# Designing a minibinder against ribosomal protein uS10

The target is uS10, a protein of the small ribosomal subunit of Enterococcus faecalis. The site is a largely hydrophobic surface where a helix lies alongside strands from the two ends of the chain, bordered by loops. All structures and binding effects described here are computed predictions, not experimental findings.

Target sequence: MAKQKIRIRLKAYEHRILDQSADKIVETAKRTGADVSGPIPLPTERSLYTVIRATHKYKDSREQFEMRTHKRLIDIVNPTPKTVDALMKLDLPSGVNIEIKL

Starting binder, 78 residues: SDEELDKTVKTLIYYLARGSDEIAEEALDSLKEVVKADGEKAIDFALKHFNREAAKGVSNRFIALFLNLLVFYFQLNQ

Predicted complex (target, then binder):
Amino acid sequence: MAKQKIRIRLKAYEHRILDQSADKIVETAKRTGADVSGPIPLPTERSLYTVIRATHKYKDSREQFEMRTHKRLIDIVNPTPKTVDALMKLDLPSGVNIEIKL
Amino acid sequence: SDEELDKTVKTLIYYLARGSDEIAEEALDSLKEVVKADGEKAIDFALKHFNREAAKGVSNRFIALFLNLLVFYFQLNQ
């Protein structure tokens, strides 16, 4: 028999707000009696951006910026309507993105 | 058709995310009927559109209502 599982992936550029959000989701879901796994850190995603200085004073001047996307994985196993009611109080801060898979 | 289902689910998810409380609850009820009729296909479209809307910004209400839909779907398959 397959488990009923909701997989939540949280992403943010700032690890502090990501961890606060992930911990809040886990604690909230646990209080309802759901089986919760995580938050599990996933590999940080790196993106490189190349920019050219607008002044052109240094003809070959190029700069690279690295953006890091921190990620956390949470599995909620056998969620109940009580779990959903508790999560209605959840308020994710600006800058935290969510993806849900089954 | 699959295209009509996708557009219907897209619209309902949009209202789940951005509608007034009353409109969002009606959207949830409609999504539940669509999931009853079209099962896994409807859920696959709902997940796609949820993730797309959530990327634009997410509210506690939107997450909770979508999770409610997922629990409803799980109950149908028992």

The binder meets this site with its third and fourth helices. Helix 3 lies against the target's last strand, around Ile100, while helix 4 reaches across target Ile6 and the helical residues Val84, Leu87 and Met88. Each round changes the working design, meaning the best one so far.

1. Binder Ala64, in helix 4, is changed to Ile. The alanine rests against target Met88. Adding this change should make binding slightly tighter. Ile64 keeps Met88 and also reaches target Leu87, so the larger aliphatic side chain probably fills space that a methyl group leaves open. Further along the helix, binder Gln75 now meets target Pro81. Ile64 enters the working design.

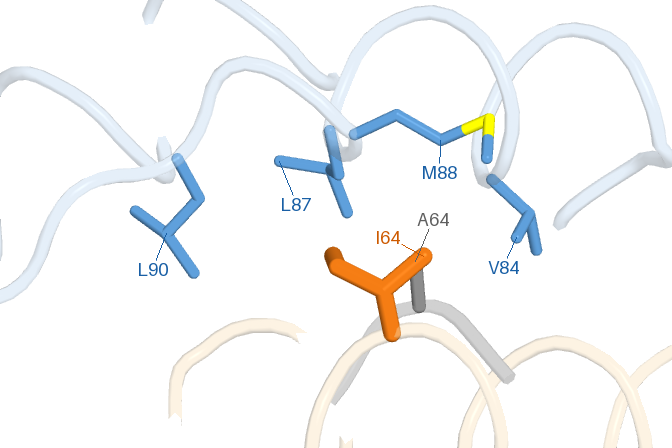
Binder Ala64 to Ile, with the old side chain in gray, the new one in orange, and target Val84, Leu87, Met88 and Leu90 in blue. These views use one predicted model apiece and draw its polar contacts as dashes; the text follows the consensus of the predictions, so the two can differ.

2. This round pairs two changes in helix 4, Ile64 to Ala and Phe74 to Ile. Ile64 touches target Leu87 and Met88; Phe74 sits among target Gln4, Ile6, Pro79 and Leu102, with its backbone hydrogen-bonded to Gln4. In the prediction, the pair appears detrimental to binding. Ala64 loses Leu87, and Ile74 retains only the packing against Gln4. Isoleucine may be too short to span the ring's pocket, though the cost cannot be divided between the changes. Neither is kept.

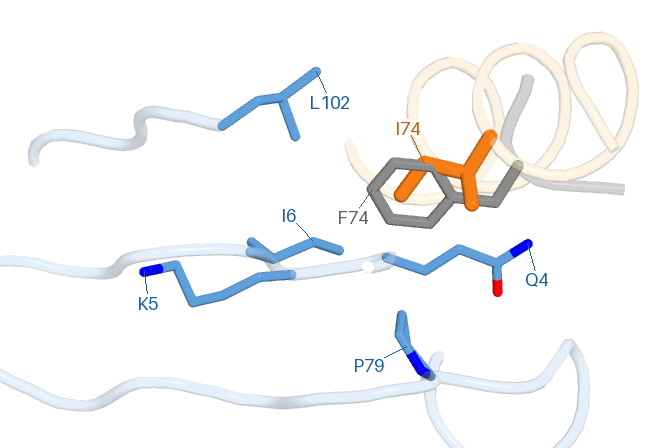
Binder Phe74 to Ile, with target Gln4, Lys5, Ile6, Pro79 and Leu102.

3. Binder Phe74 to Gln is tried alone, replacing the ring that lies between target Gln4, Ile6, Pro79 and Leu102. Compared with the working design, it produces far looser predicted binding. The binder can no longer be placed reliably on the target, so there are no new contacts to read. A flexible, polar amide is presumably a poor substitute for an aromatic ring in such nonpolar surroundings. Phe74 stays.

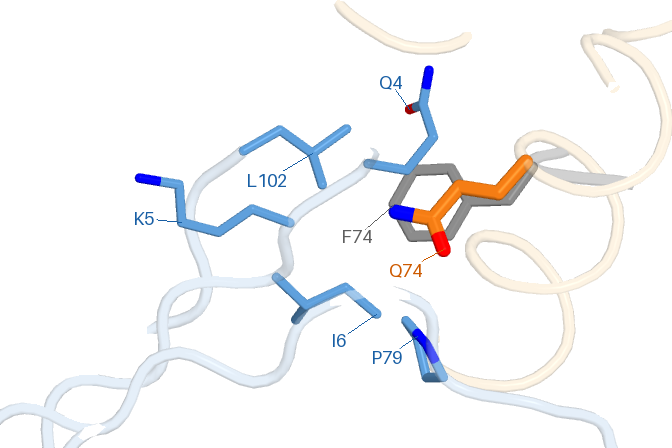
Binder Phe74 to Gln, with target Gln4, Lys5, Ile6, Pro79 and Leu102.

4. Binder Arg18 to Lys comes together with Ile64 to Ala. Arg18, in helix 1, has no consistent partner on the target, while Ile64 lies against target Leu87 and Met88. Making both changes should weaken binding. Lys18 also stays clear, and Ala64 only grazes Met88. Contacts shift elsewhere: binder Leu67 trades target Ile6 and Val84 for Leu87, and binder Phe66 leaves target Ile100. The direction agrees with the small advantage of isoleucine in round 1, but Lys18 may contribute too. Both changes are dropped.

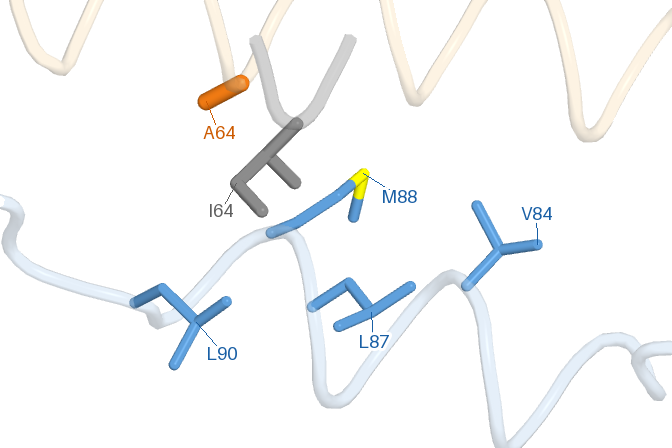
Binder Ile64 to Ala, with target Val84, Leu87, Met88 and Leu90.

5. Binder Asn77, at the end of helix 4, is changed to Tyr. The asparagine just brushes target Gln4. The change appears detrimental to modelled binding. Tyr77 forms a backbone-to-backbone hydrogen bond with target Met1, and binder Tyr73 and Gln78 also engage the target's N-terminus. Meanwhile binder Ile64 loses target Leu87, and binder Val71 loses target Pro79 and Thr80. Contacts with a probably mobile chain end may be a poor exchange for that packing. Asn77 is retained.

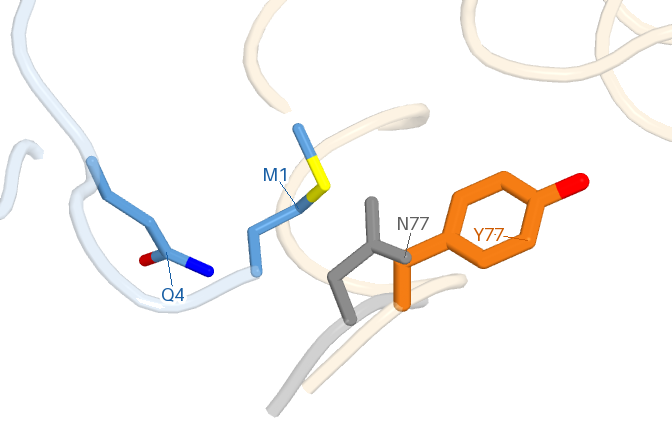
Binder Asn77 to Tyr, with target Met1 and Gln4.

6. Helix 4 receives Ile64 to Phe and Gln75 to Ile. Ile64 contacts target Leu87 and Met88, and Gln75 rests on target Pro81. Relative to the working design, the pair is predicted to bind more loosely. Phe64 holds Met88 but not Leu87, and Ile75 hardly reaches Pro81. Binder Asn68 gains target Met88, but binder Asn60 and Phe66 lose contacts. The rigid ring may fit this spot less well than isoleucine, although either change could be responsible. Neither is carried forward.

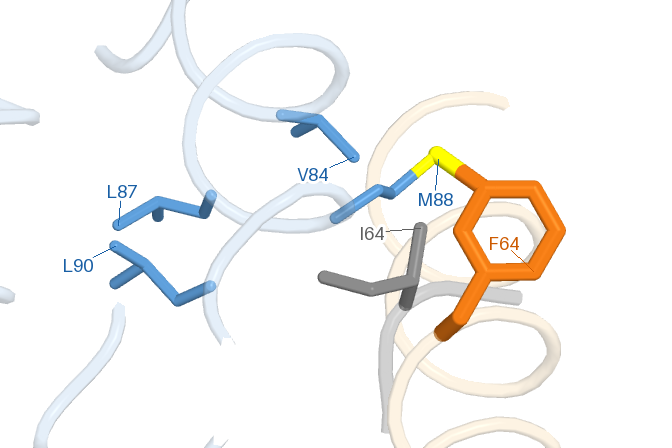
Binder Ile64 to Phe, with target Val84, Leu87, Met88 and Leu90.

7. Binder Ile63, which sits in helix 4 against target Ile98, is changed to Leu. Adding this change should make little difference to binding. Leu63 meets the same Ile98, with some reshuffling nearby, as binder Leu67 takes over target Leu87 from binder Ile64 and lets go of target Ile6. The position seems to accept either branching pattern in an aliphatic side chain of this size. The working design keeps Ile63.

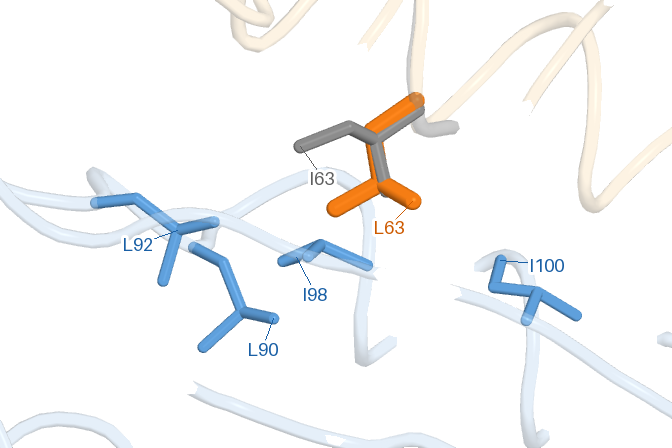
Binder Ile63 to Leu, with target Leu90, Leu92, Ile98 and Ile100.

8. Binder Asn68, in the middle of helix 4, is changed to Tyr. The asparagine makes only glancing contact with target Val84. The change appears beneficial to predicted binding. Tyr68 lies against target Val84 and Met88 and hydrogen-bonds to Asp85. Tyrosine plausibly suits this mixed face of the target helix because its ring can cover nonpolar side chains while its hydroxyl can reach a carboxylate. Tyr68 joins Ile64 in the working design.

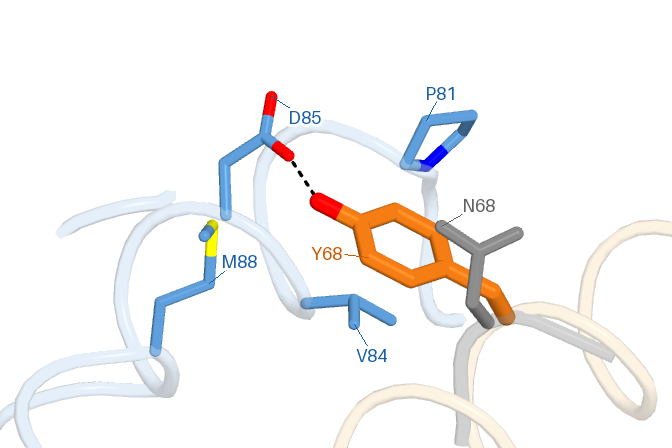
Binder Asn68 to Tyr, with target Pro81, Val84, Asp85 and Met88.

9. Binder His49 to Asn is combined with Phe74 to Gln. His49, in helix 3, makes no lasting contact with the target; Phe74 now touches target Lys5 as well as Gln4, Ile6, Pro79 and Leu102. Compared with the working design, the pair produces far looser computed binding, and no dependable bound arrangement emerges. Gln74 alone did the same in round 3, so it is the likely cause, and Tyr68 does not compensate. The effect of Asn49 is unknown. Both are discarded.

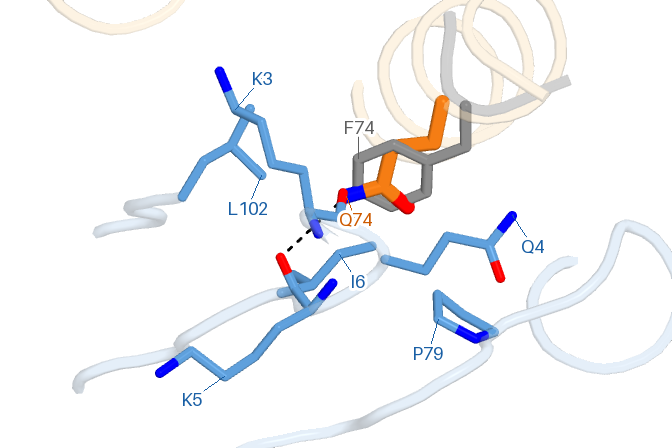
Binder Phe74 to Gln, with target Lys3, Gln4, Lys5, Ile6, Pro79 and Leu102.

10. Binder Tyr68, which covers target Val84 and Met88 and bonds to Asp85, is changed to Val. This change should make binding weaker. Val68 only skims Val84, with neither the Met88 contact nor the hydrogen bond, and binder Phe50, Asn60 and Phe74 also give up some packing. Hydrophobic character alone seems insufficient here: valine, like asparagine, is probably too short. Tyr68 remains.

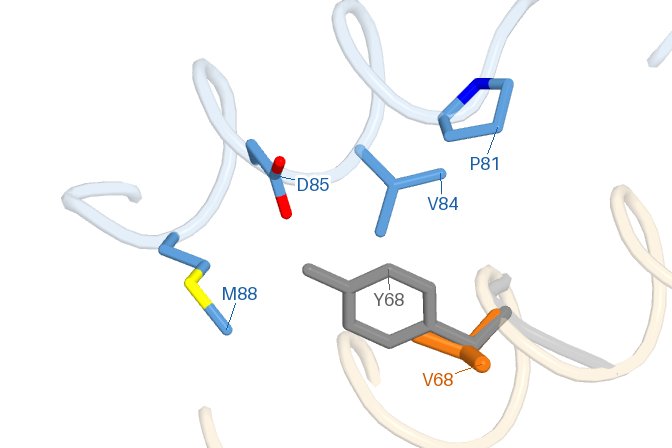
Binder Tyr68 to Val, with target Pro81, Val84, Asp85 and Met88.

11. Binder Tyr68 to Ser and Phe74 to Ser are made together. Tyr68 engages target Val84, Asp85 and Met88, and Phe74 fills the pocket around target Ile6, Pro79 and Leu102. The pair appears severely detrimental to predicted binding, and the modelled complex is too uncertain to interpret. Small polar serines would presumably leave both surfaces uncovered. That fits the earlier rounds at each position, though this one cannot separate their shares. Both rings stay.

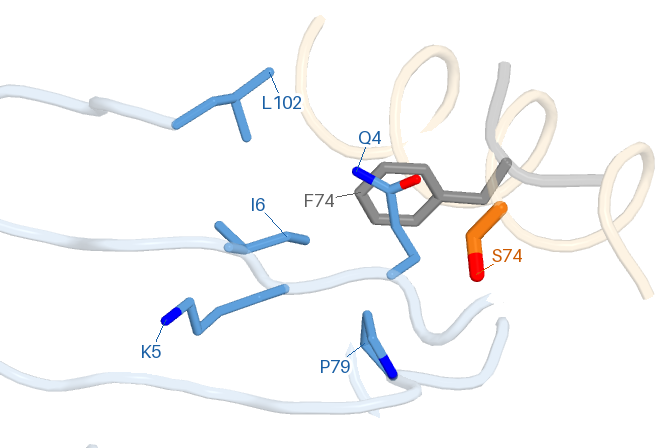
Binder Phe74 to Ser, with target Gln4, Lys5, Ile6, Pro79 and Leu102.

12. Gln78, the binder's last residue, is changed to Leu. It lies just beyond helix 4, lightly touching target Met1 and Gln4. Set against the working design, the change gives about equivalent predicted binding. Leu78 finds no stable partner, and among small shifts elsewhere, binder Asn60 exchanges its contacts with target Asp91 for a hydrogen bond to the backbone of target Met88. A leucine at this chain end probably has nothing to bury itself against. It is not adopted.

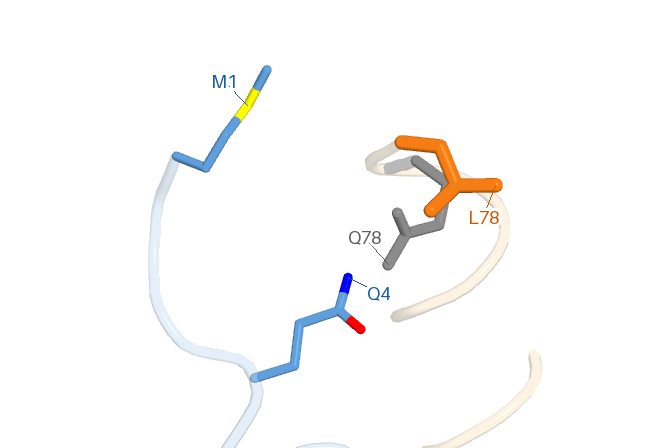
Binder Gln78 to Leu, with target Met1 and Gln4.

13. Binder Phe66, in helix 4, is changed to Met. Its ring leans on target Ile100. Adding this change should leave binding about the same. Met66 has no persistent target contact, and binder Asn60 loses its hold on target Asp91 and Leu92. However, binder Ile43, Leu47 and Val58 pick up target Leu102, Lys101 and Ile98, respectively. Either this repacking compensates or the ring contributes little to begin with. The working design keeps Phe66.

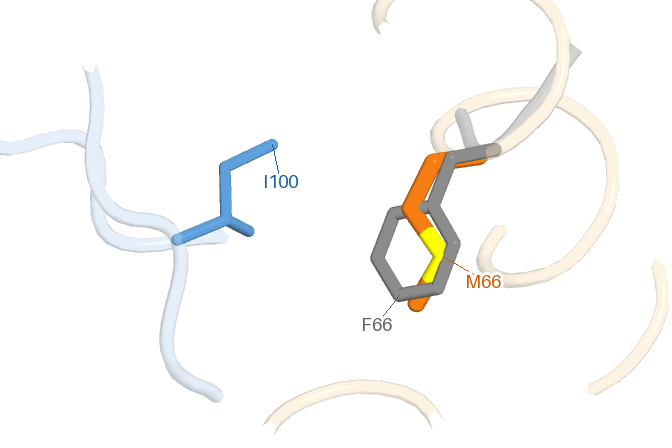
Binder Phe66 to Met, with target Ile100.

14. Binder Tyr15 to Arg, in helix 1, is paired with Arg52 to Glu, in helix 3. Neither original residue is in regular contact with the target. The pair appears beneficial to computed binding. The new side chains also stay off the interface, and the only gain is between binder Ile63 and target Leu92, so the contacts do not readily explain the result. An effect on the binder's own fold or charge distribution is possible, and neither change can be credited alone. Both are carried forward.

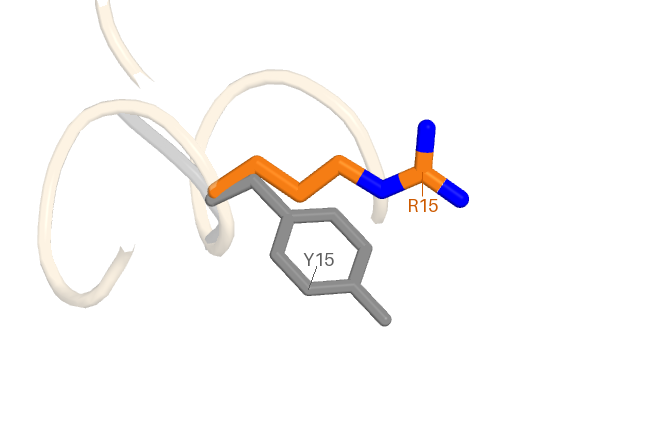
Binder Tyr15 to Arg, with no target residue near enough to be drawn.

15. Binder Phe50, in helix 3, is changed to Leu. The ring lies across target Ile98 and Ile100. Compared with the working design, the change produces far looser predicted binding, with no trustworthy placement of the binder. Since leucine is also hydrophobic, the size and flat shape of the ring probably matter, whether for covering the strand or for bracing the binder's own helices. Phe50 stays.

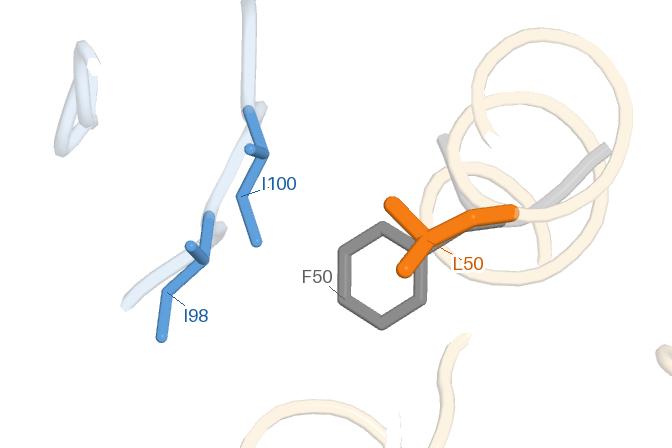
Binder Phe50 to Leu, with target Ile98 and Ile100.

The best design is the one from round 14, which carries Tyr15 to Arg, Arg52 to Glu, Ala64 to Ile and Asn68 to Tyr. It is predicted to bind far better than the starting binder, and its interface is modelled with confidence.

Final sequence: SDEELDKTVKTLIYRLARGSDEIAEEALDSLKEVVKADGEKAIDFALKHFNEEAAKGVSNRFIILFLYLLVFYFQLNQ

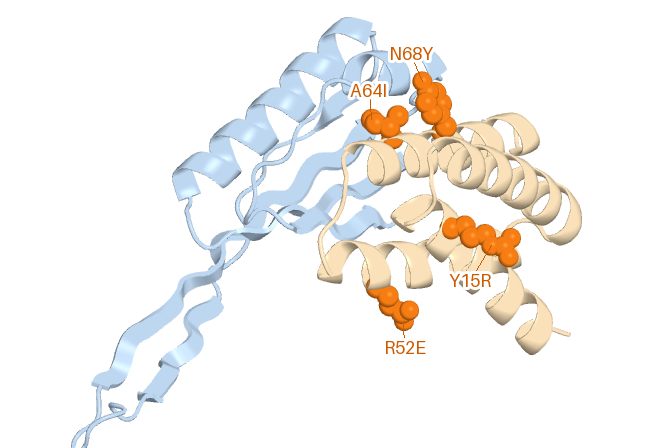
The final complex, with the target in pale blue, the binder in pale orange, and the side chains that differ from the start as orange spheres.

Against this target, the predictions favor a broad hydrophobic face anchored by aromatic rings: binder Phe50 over target Ile98 and Ile100, and binder Phe74 among target Ile6, Pro79 and Leu102. Along the target helix they favor tyrosine at binder position 68, long enough to cover Val84 and bond to Asp85, and more modestly isoleucine at position 64, against Leu87 and Met88. Binder Leu47, Leu67, Leu70 and Val71 extend the nonpolar face, while Asn51 and Asn60 hydrogen-bond to the target backbone, though none of these is varied here.

The predictions tolerate leucine at binder position 63 and methionine at 66, and they favor Arg15 with Glu52 away from the interface, for reasons that remain unclear. They give no reward for larger or more hydrophobic side chains at positions 77 and 78, near the target's N-terminus. Above all, they argue against replacing the rings at positions 50, 68 and 74 with smaller side chains, even hydrophobic ones.